# Editing a minibinder against a bacterial CBS domain-containing protein

The target, a bacterial CBS domain-containing protein: MRTAKDIMTSPAITIGPDADITEAAKILLDRDINGLPVVDDSGRVVGIICQSDLVRMQKSLPIPSLFTLLDGFVPLSTTALLETEVKRIAASKVADAMTRKVEFISPDTGVDIIATLMVDKQFHTLPVVDQGRLVGVVGKRDILRTLLPR

The starting design, a 93-residue minibinder: SNALERMLYMQVYRQFRKQLRELREAIRKVAREIKKADGKEKKELKKKYRKLQRAYRITYAHARVFRRLIEEADAEDEYNNYDDDDDDDGYRY

Structure prediction before any mutation:
Amino acid sequence: MRTAKDIMTSPAITIGPDADITEAAKILLDRDINGLPVVDDSGRVVGIICQSDLVRMQKSLPIPSLFTLLDGFVPLSTTALLETEVKRIAASKVADAMTRKVEFISPDTGVDIIATLMVDKQFHTLPVVDQGRLVGVVGKRDILRTLLPR
Amino acid sequence: SNALERMLYMQVYRQFRKQLRELREAIRKVAREIKKADGKEKKELKKKYRKLQRAYRITYAHARVFRRLIEEADAEDEYNNYDDDDDDDGYRY
């Protein structure tokens, strides 16, 4: 029976919670991965940051809607508010955008359970944790490899 | 970082450009309806036309601010004589 330790990517690519959002974005795109475990100085997983978290931050910008523009109540301070929000997002740390409630699996978790978690909970990436420490990650690509002949 | 600021400013600018295109199309449509209308209907359409034009002018002013912020970000990171066309849809390699 295959388990997380048999299929996981190890060592995992990680990032710290105090890293800039731009660094996280670069890693996610350059390495073609969906989720990046966030690990503190002691090696503990404190979160996970996904491409969708970064998209969500960008979409939070308070750009006036067409309805607001047509109502004619768009004060001159609107550009200052937008600029301030852009600067806030640009100065954000990984900790500001990451998901803090992370589902973990153990090295001994069976592949059938992992696949069920990914489908039922819509996870793309599951950190593998052993005794409080990150030992790897399982992504959809790792599951797909179990379909290949040995 | 200045690169992320520039990207976010560009996102805001592109959204305003999209709104300007929608307003321009709506203005053209209402202008055609005014030519066909008379009396009370024509008066109401002219009010709508003025409202759309005001929204266009406001949206244009906001877009210009963000275009300037993008230009300032480019100047800080590198010398850049790049000139954006007002009607440019942003396609480039």

The site is largely hydrophobic. The binder's first helix lies along target Q58, L61, I63, L82 and V86, while its second meets target L69, L70, V74, T79 and E83. Nothing here is measured: the structures are models, and each gain or loss in binding is a computed judgement of the modelled interface.

## Y9A and K51G

What happens when binder Y9 and K51 both shrink?

The result is a large predicted loss. Y9 rests against target E83 and V86, and K51 against target L70, but the candidate has no reliable placement. Either lost side chain could matter, and glycine may also loosen the second helix.

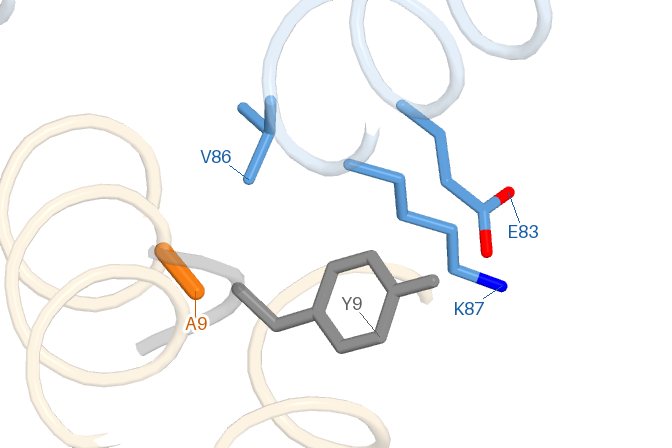
Y9A beside target E83, V86 and K87, with the old side chain gray, the new one orange and target residues blue. These views use one predicted model apiece and draw its polar contacts as dashes; the text counts only contacts that most of the models share.

## L4M and E5D

How do the conservative edits L4M and E5D fare?

They bring a predicted loss. Binder L4 only grazes target I21, T22, I89 and A90, and binder E5 grazes target V86, K87 and A90. The candidate cannot be docked with confidence, and such faint contacts do not explain why.

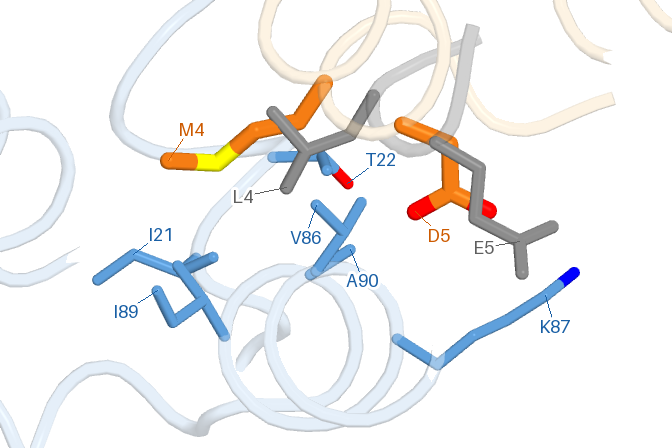
L4M and E5D near target I21, T22, V86, K87, I89 and A90.

## I58F and H62T

What do I58F and H62T do in the second helix?

Predicted binding is essentially unchanged. Binder F58 keeps target V74 and adds target L69 and T78, while binder T62 hydrogen-bonds to target T79 but lets go of V74. Binder K51 also leaves target L70, so the changes may cancel. The starting design stays.

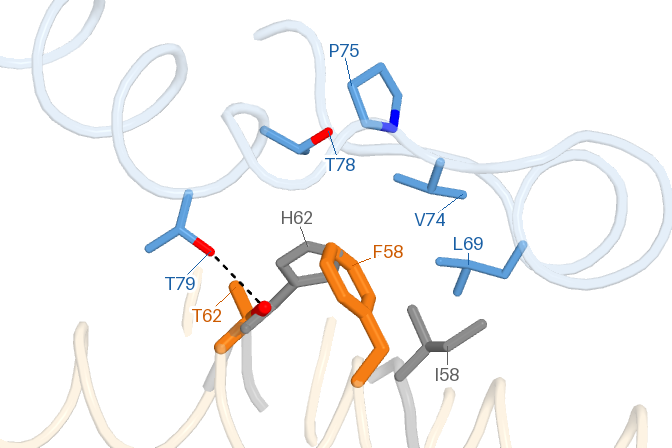
H62T and I58F among target L69, V74, P75, T78 and T79.

## M7F and V65H

What comes of placing rings at binder positions 7 and 65?

A predicted gain makes this the best design so far, and both edits carry forward. Binder H65 keeps valine's contact with target T79 and adds a hydrogen bond to target E83, a plausible benefit beside an acidic residue. Binder F7, like the methionine, only brushes target Q58. This candidate alone cannot divide the credit.

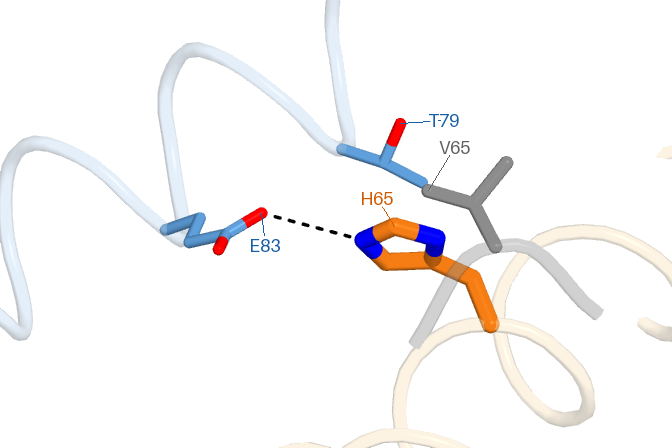
V65H beside target T79 and E83.

## L23I and A55G

How does the design respond to L23I with A55G?

It shows a predicted loss. Binder I23 keeps target L66 and adds L70, but binder G55 gives up alanine's contact with target L69 and merely skims L70. Glycine and isoleucine both suit helices less well than the residues they replace, which may contribute.

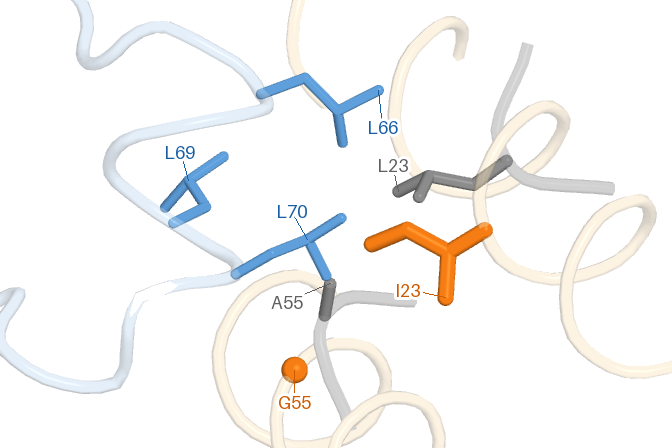
L23I and A55G facing target L66, L69 and L70.

## Q11S and Q15Y

What if binder Q11 becomes serine and Q15 becomes tyrosine?

A large predicted loss follows. The glutamines lie against target Q58 and I63 respectively, and without them no dependable complex emerges. Serine may be too short, or tyrosine too bulky beside the target's loop.

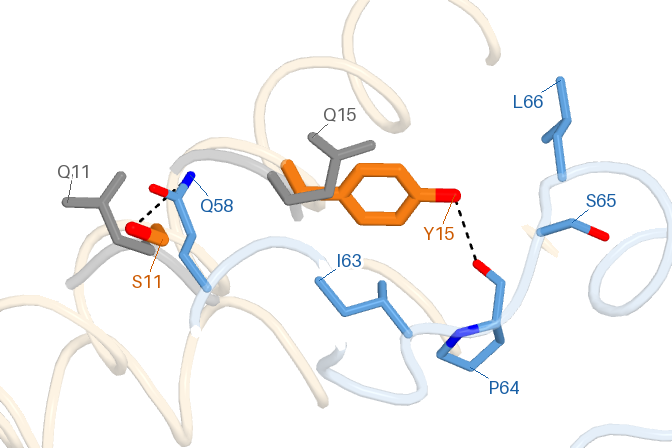
Q15Y and Q11S near target Q58, I63, P64, S65 and L66.

## E5K and L69F

What is the effect of E5K together with L69F?

This pair gives a large predicted loss. In the best design so far, binder E5 touches target V86 and A90, and binder L69 touches target E83. The candidate's placement is uncertain. Lysine might be repelled by target K87, or phenylalanine might fit poorly beside E83.

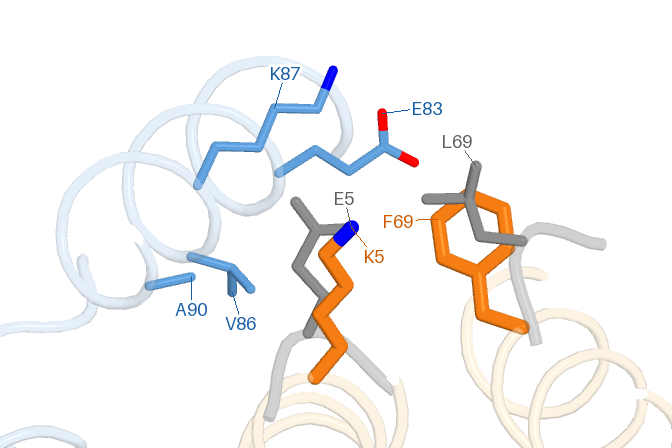
E5K and L69F near target E83, V86, K87 and A90.

## E5Y

What does tyrosine do at binder position 5?

E5Y yields a predicted gain and joins the best design so far. The ring keeps target V86 and A90 and adds K87, probably covering this partly nonpolar patch better than a charged side chain can. Nearby, binder F7 now settles against target L29 and V55, and its backbone hydrogen-bonds to target Q58.

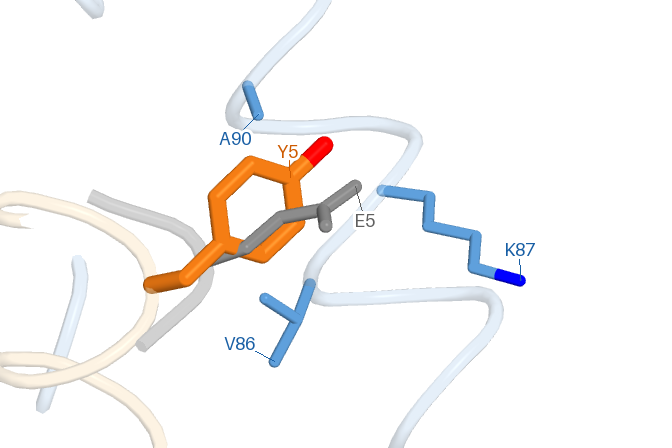
E5Y against target V86, K87 and A90.

## A3R and F7Y

Where do A3R and F7Y leave the design?

The outcome is a predicted loss. Binder R3 presses on target K26, L29 and D30, which alanine hardly reaches, and forms a salt bridge with D30. Binder Y7 keeps target L29 and L54 but loses V55 and Q58, including the backbone hydrogen bond. Its hydroxyl may sit poorly in this hydrophobic spot, though neither edit is tested alone.

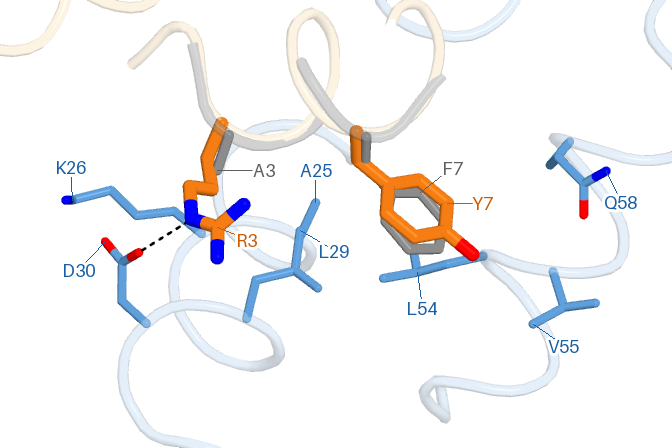
F7Y and A3R near target A25, K26, L29, D30, L54, V55 and Q58.

## H65V

What happens when binder H65 returns to valine?

Reverting it causes a predicted loss. Valine still touches target T79 but cannot hydrogen-bond to target E83, and binder F66 also leaves E83. This single edit shows that histidine contributes here, probably through that polar contact.

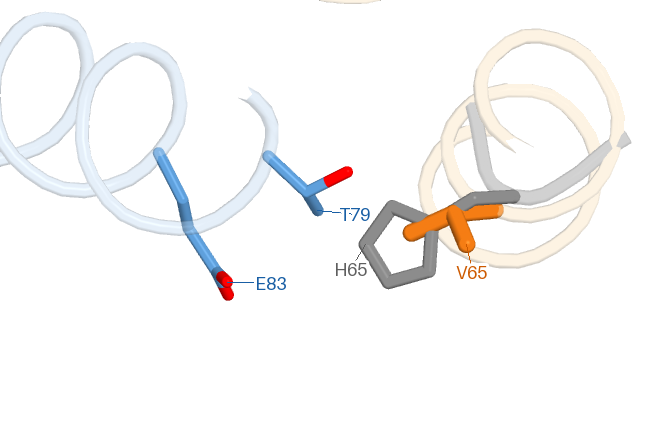
H65V next to target T79 and E83.

## L69Y

How does tyrosine compare with leucine at binder position 69?

L69Y comes out as a predicted loss. Leucine rests on target E83, whereas tyrosine finds no stable partner. Farther away, binder F7 loses target Q58 and binder L8 loses target M57. A ring here may shift the whole binder, which would also fit the earlier candidate containing L69F.

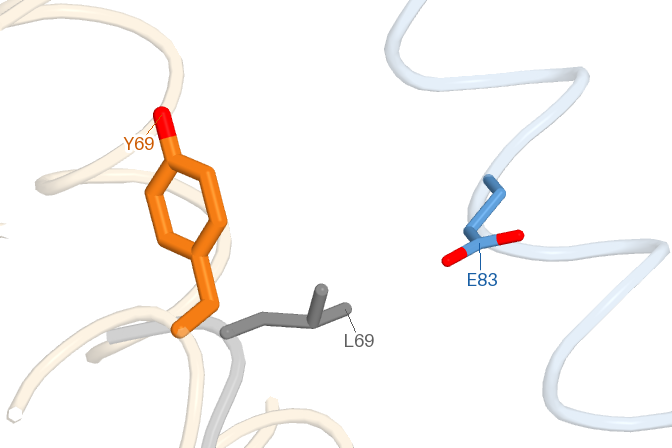
L69Y beside target E83.

## F7Q and H65Y

What follows from combining F7Q with H65Y?

The predicted loss is large, and the binder has no convincing position on the target. Glutamine is probably a poor substitute for binder F7 against target L29, L54 and V55. Tyrosine may not reproduce binder H65's hydrogen bond to target E83. Either edit could be responsible.

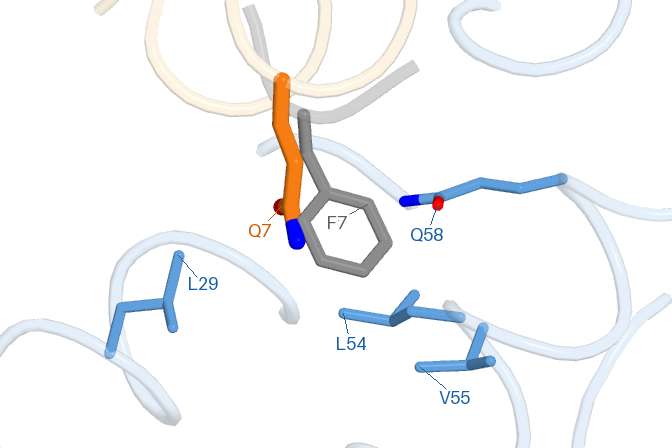
F7Q near target L29, L54, V55 and Q58.

## L8I and L69Y

What if L8I accompanies L69Y?

Together they produce a predicted loss. Binder I8 keeps target Q58 and V86 but misses M57, L61 and I89, perhaps because it branches closer to the backbone than leucine. Binder Y69 again lacks a steady contact. Since L69Y gives a loss by itself, the effect of L8I remains unclear.

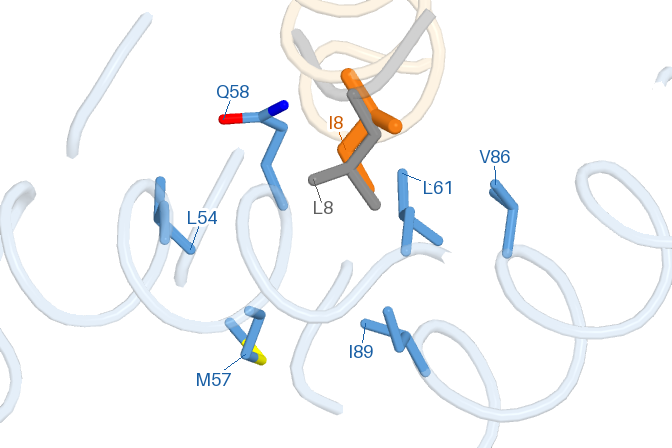
L8I among target L54, M57, Q58, L61, V86 and I89.

## R14P

What does proline do at binder position 14?

R14P leads to a large predicted loss. Arginine only just reaches target Q58, and proline makes no lasting contact. The likelier cause is proline distorting the first helix, consistent with binder Y5 leaving target K87 and binder F7 leaving target Q58.

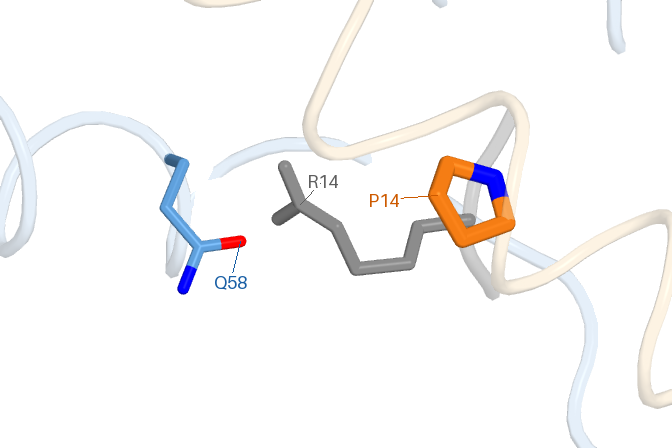
R14P near target Q58.

## Q11N and V12I

How do Q11N and V12I affect the first helix?

They deliver a predicted gain, and both are kept. Binder N11 preserves glutamine's contact with target Q58. Binder I12 retains valine's contact with target I63 and extends to L61 and L82. Fuller hydrophobic packing is a plausible reason, although the edits are never separated.

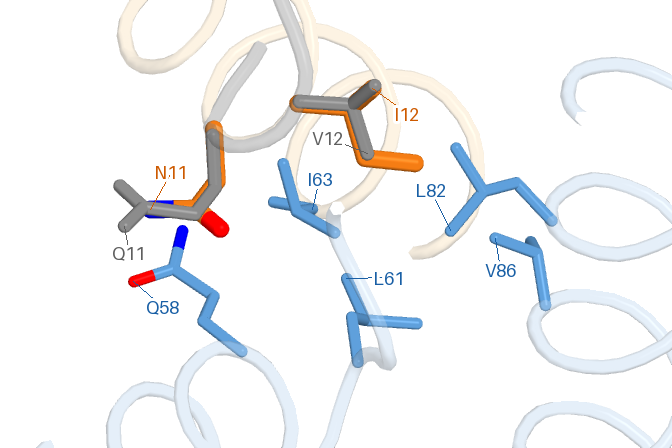
V12I and Q11N among target Q58, L61, I63, L82 and V86.

## What does this target want from a binder?

The last candidate is the best overall. It carries E5Y, M7F, Q11N, V12I and V65H, with a confidently modelled interface and a large predicted gain over the start.

Its sequence: SNALYRFLYMNIYRQFRKQLRELREAIRKVAREIKKADGKEKKELKKKYRKLQRAYRITYAHARHFRRLIEEADAEDEYNNYDDDDDDDGYRY

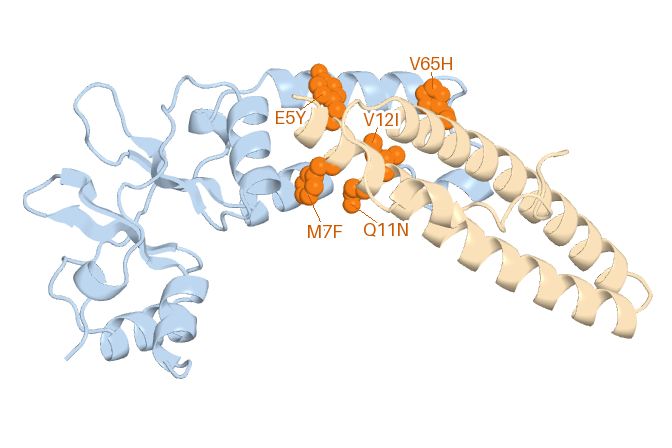
The final complex, with the target pale blue, the binder pale orange and side chains that differ from the start as orange spheres.

The predictions favor an unbroken first helix with a mostly hydrophobic face. Binder Y5 covers target V86, K87 and A90, and binder F7 sits against target L29, L54 and V55. Binder L8, I12 and F16 fill the surface around target L61, I63, L82 and I89, with binder Y9 on target V86. Amide side chains at binder positions 11, 15 and 19 meet target Q58, I63 and the backbone of P64.

On the second helix, they favor histidine at binder position 65, hydrogen-bonded to target E83, and leucine at binder position 69. Binder A55 and I58 offer nonpolar surface to target L69, and binder F66 to target T79 and L82.

The clearest things to avoid are proline within the first helix, tyrosine at binder position 69 and valine in place of H65. Paired edits also caution, less firmly, against helical glycines, more polar groups at binder position 7 and trimming binder Y9. An added salt bridge does not by itself ensure a predicted gain.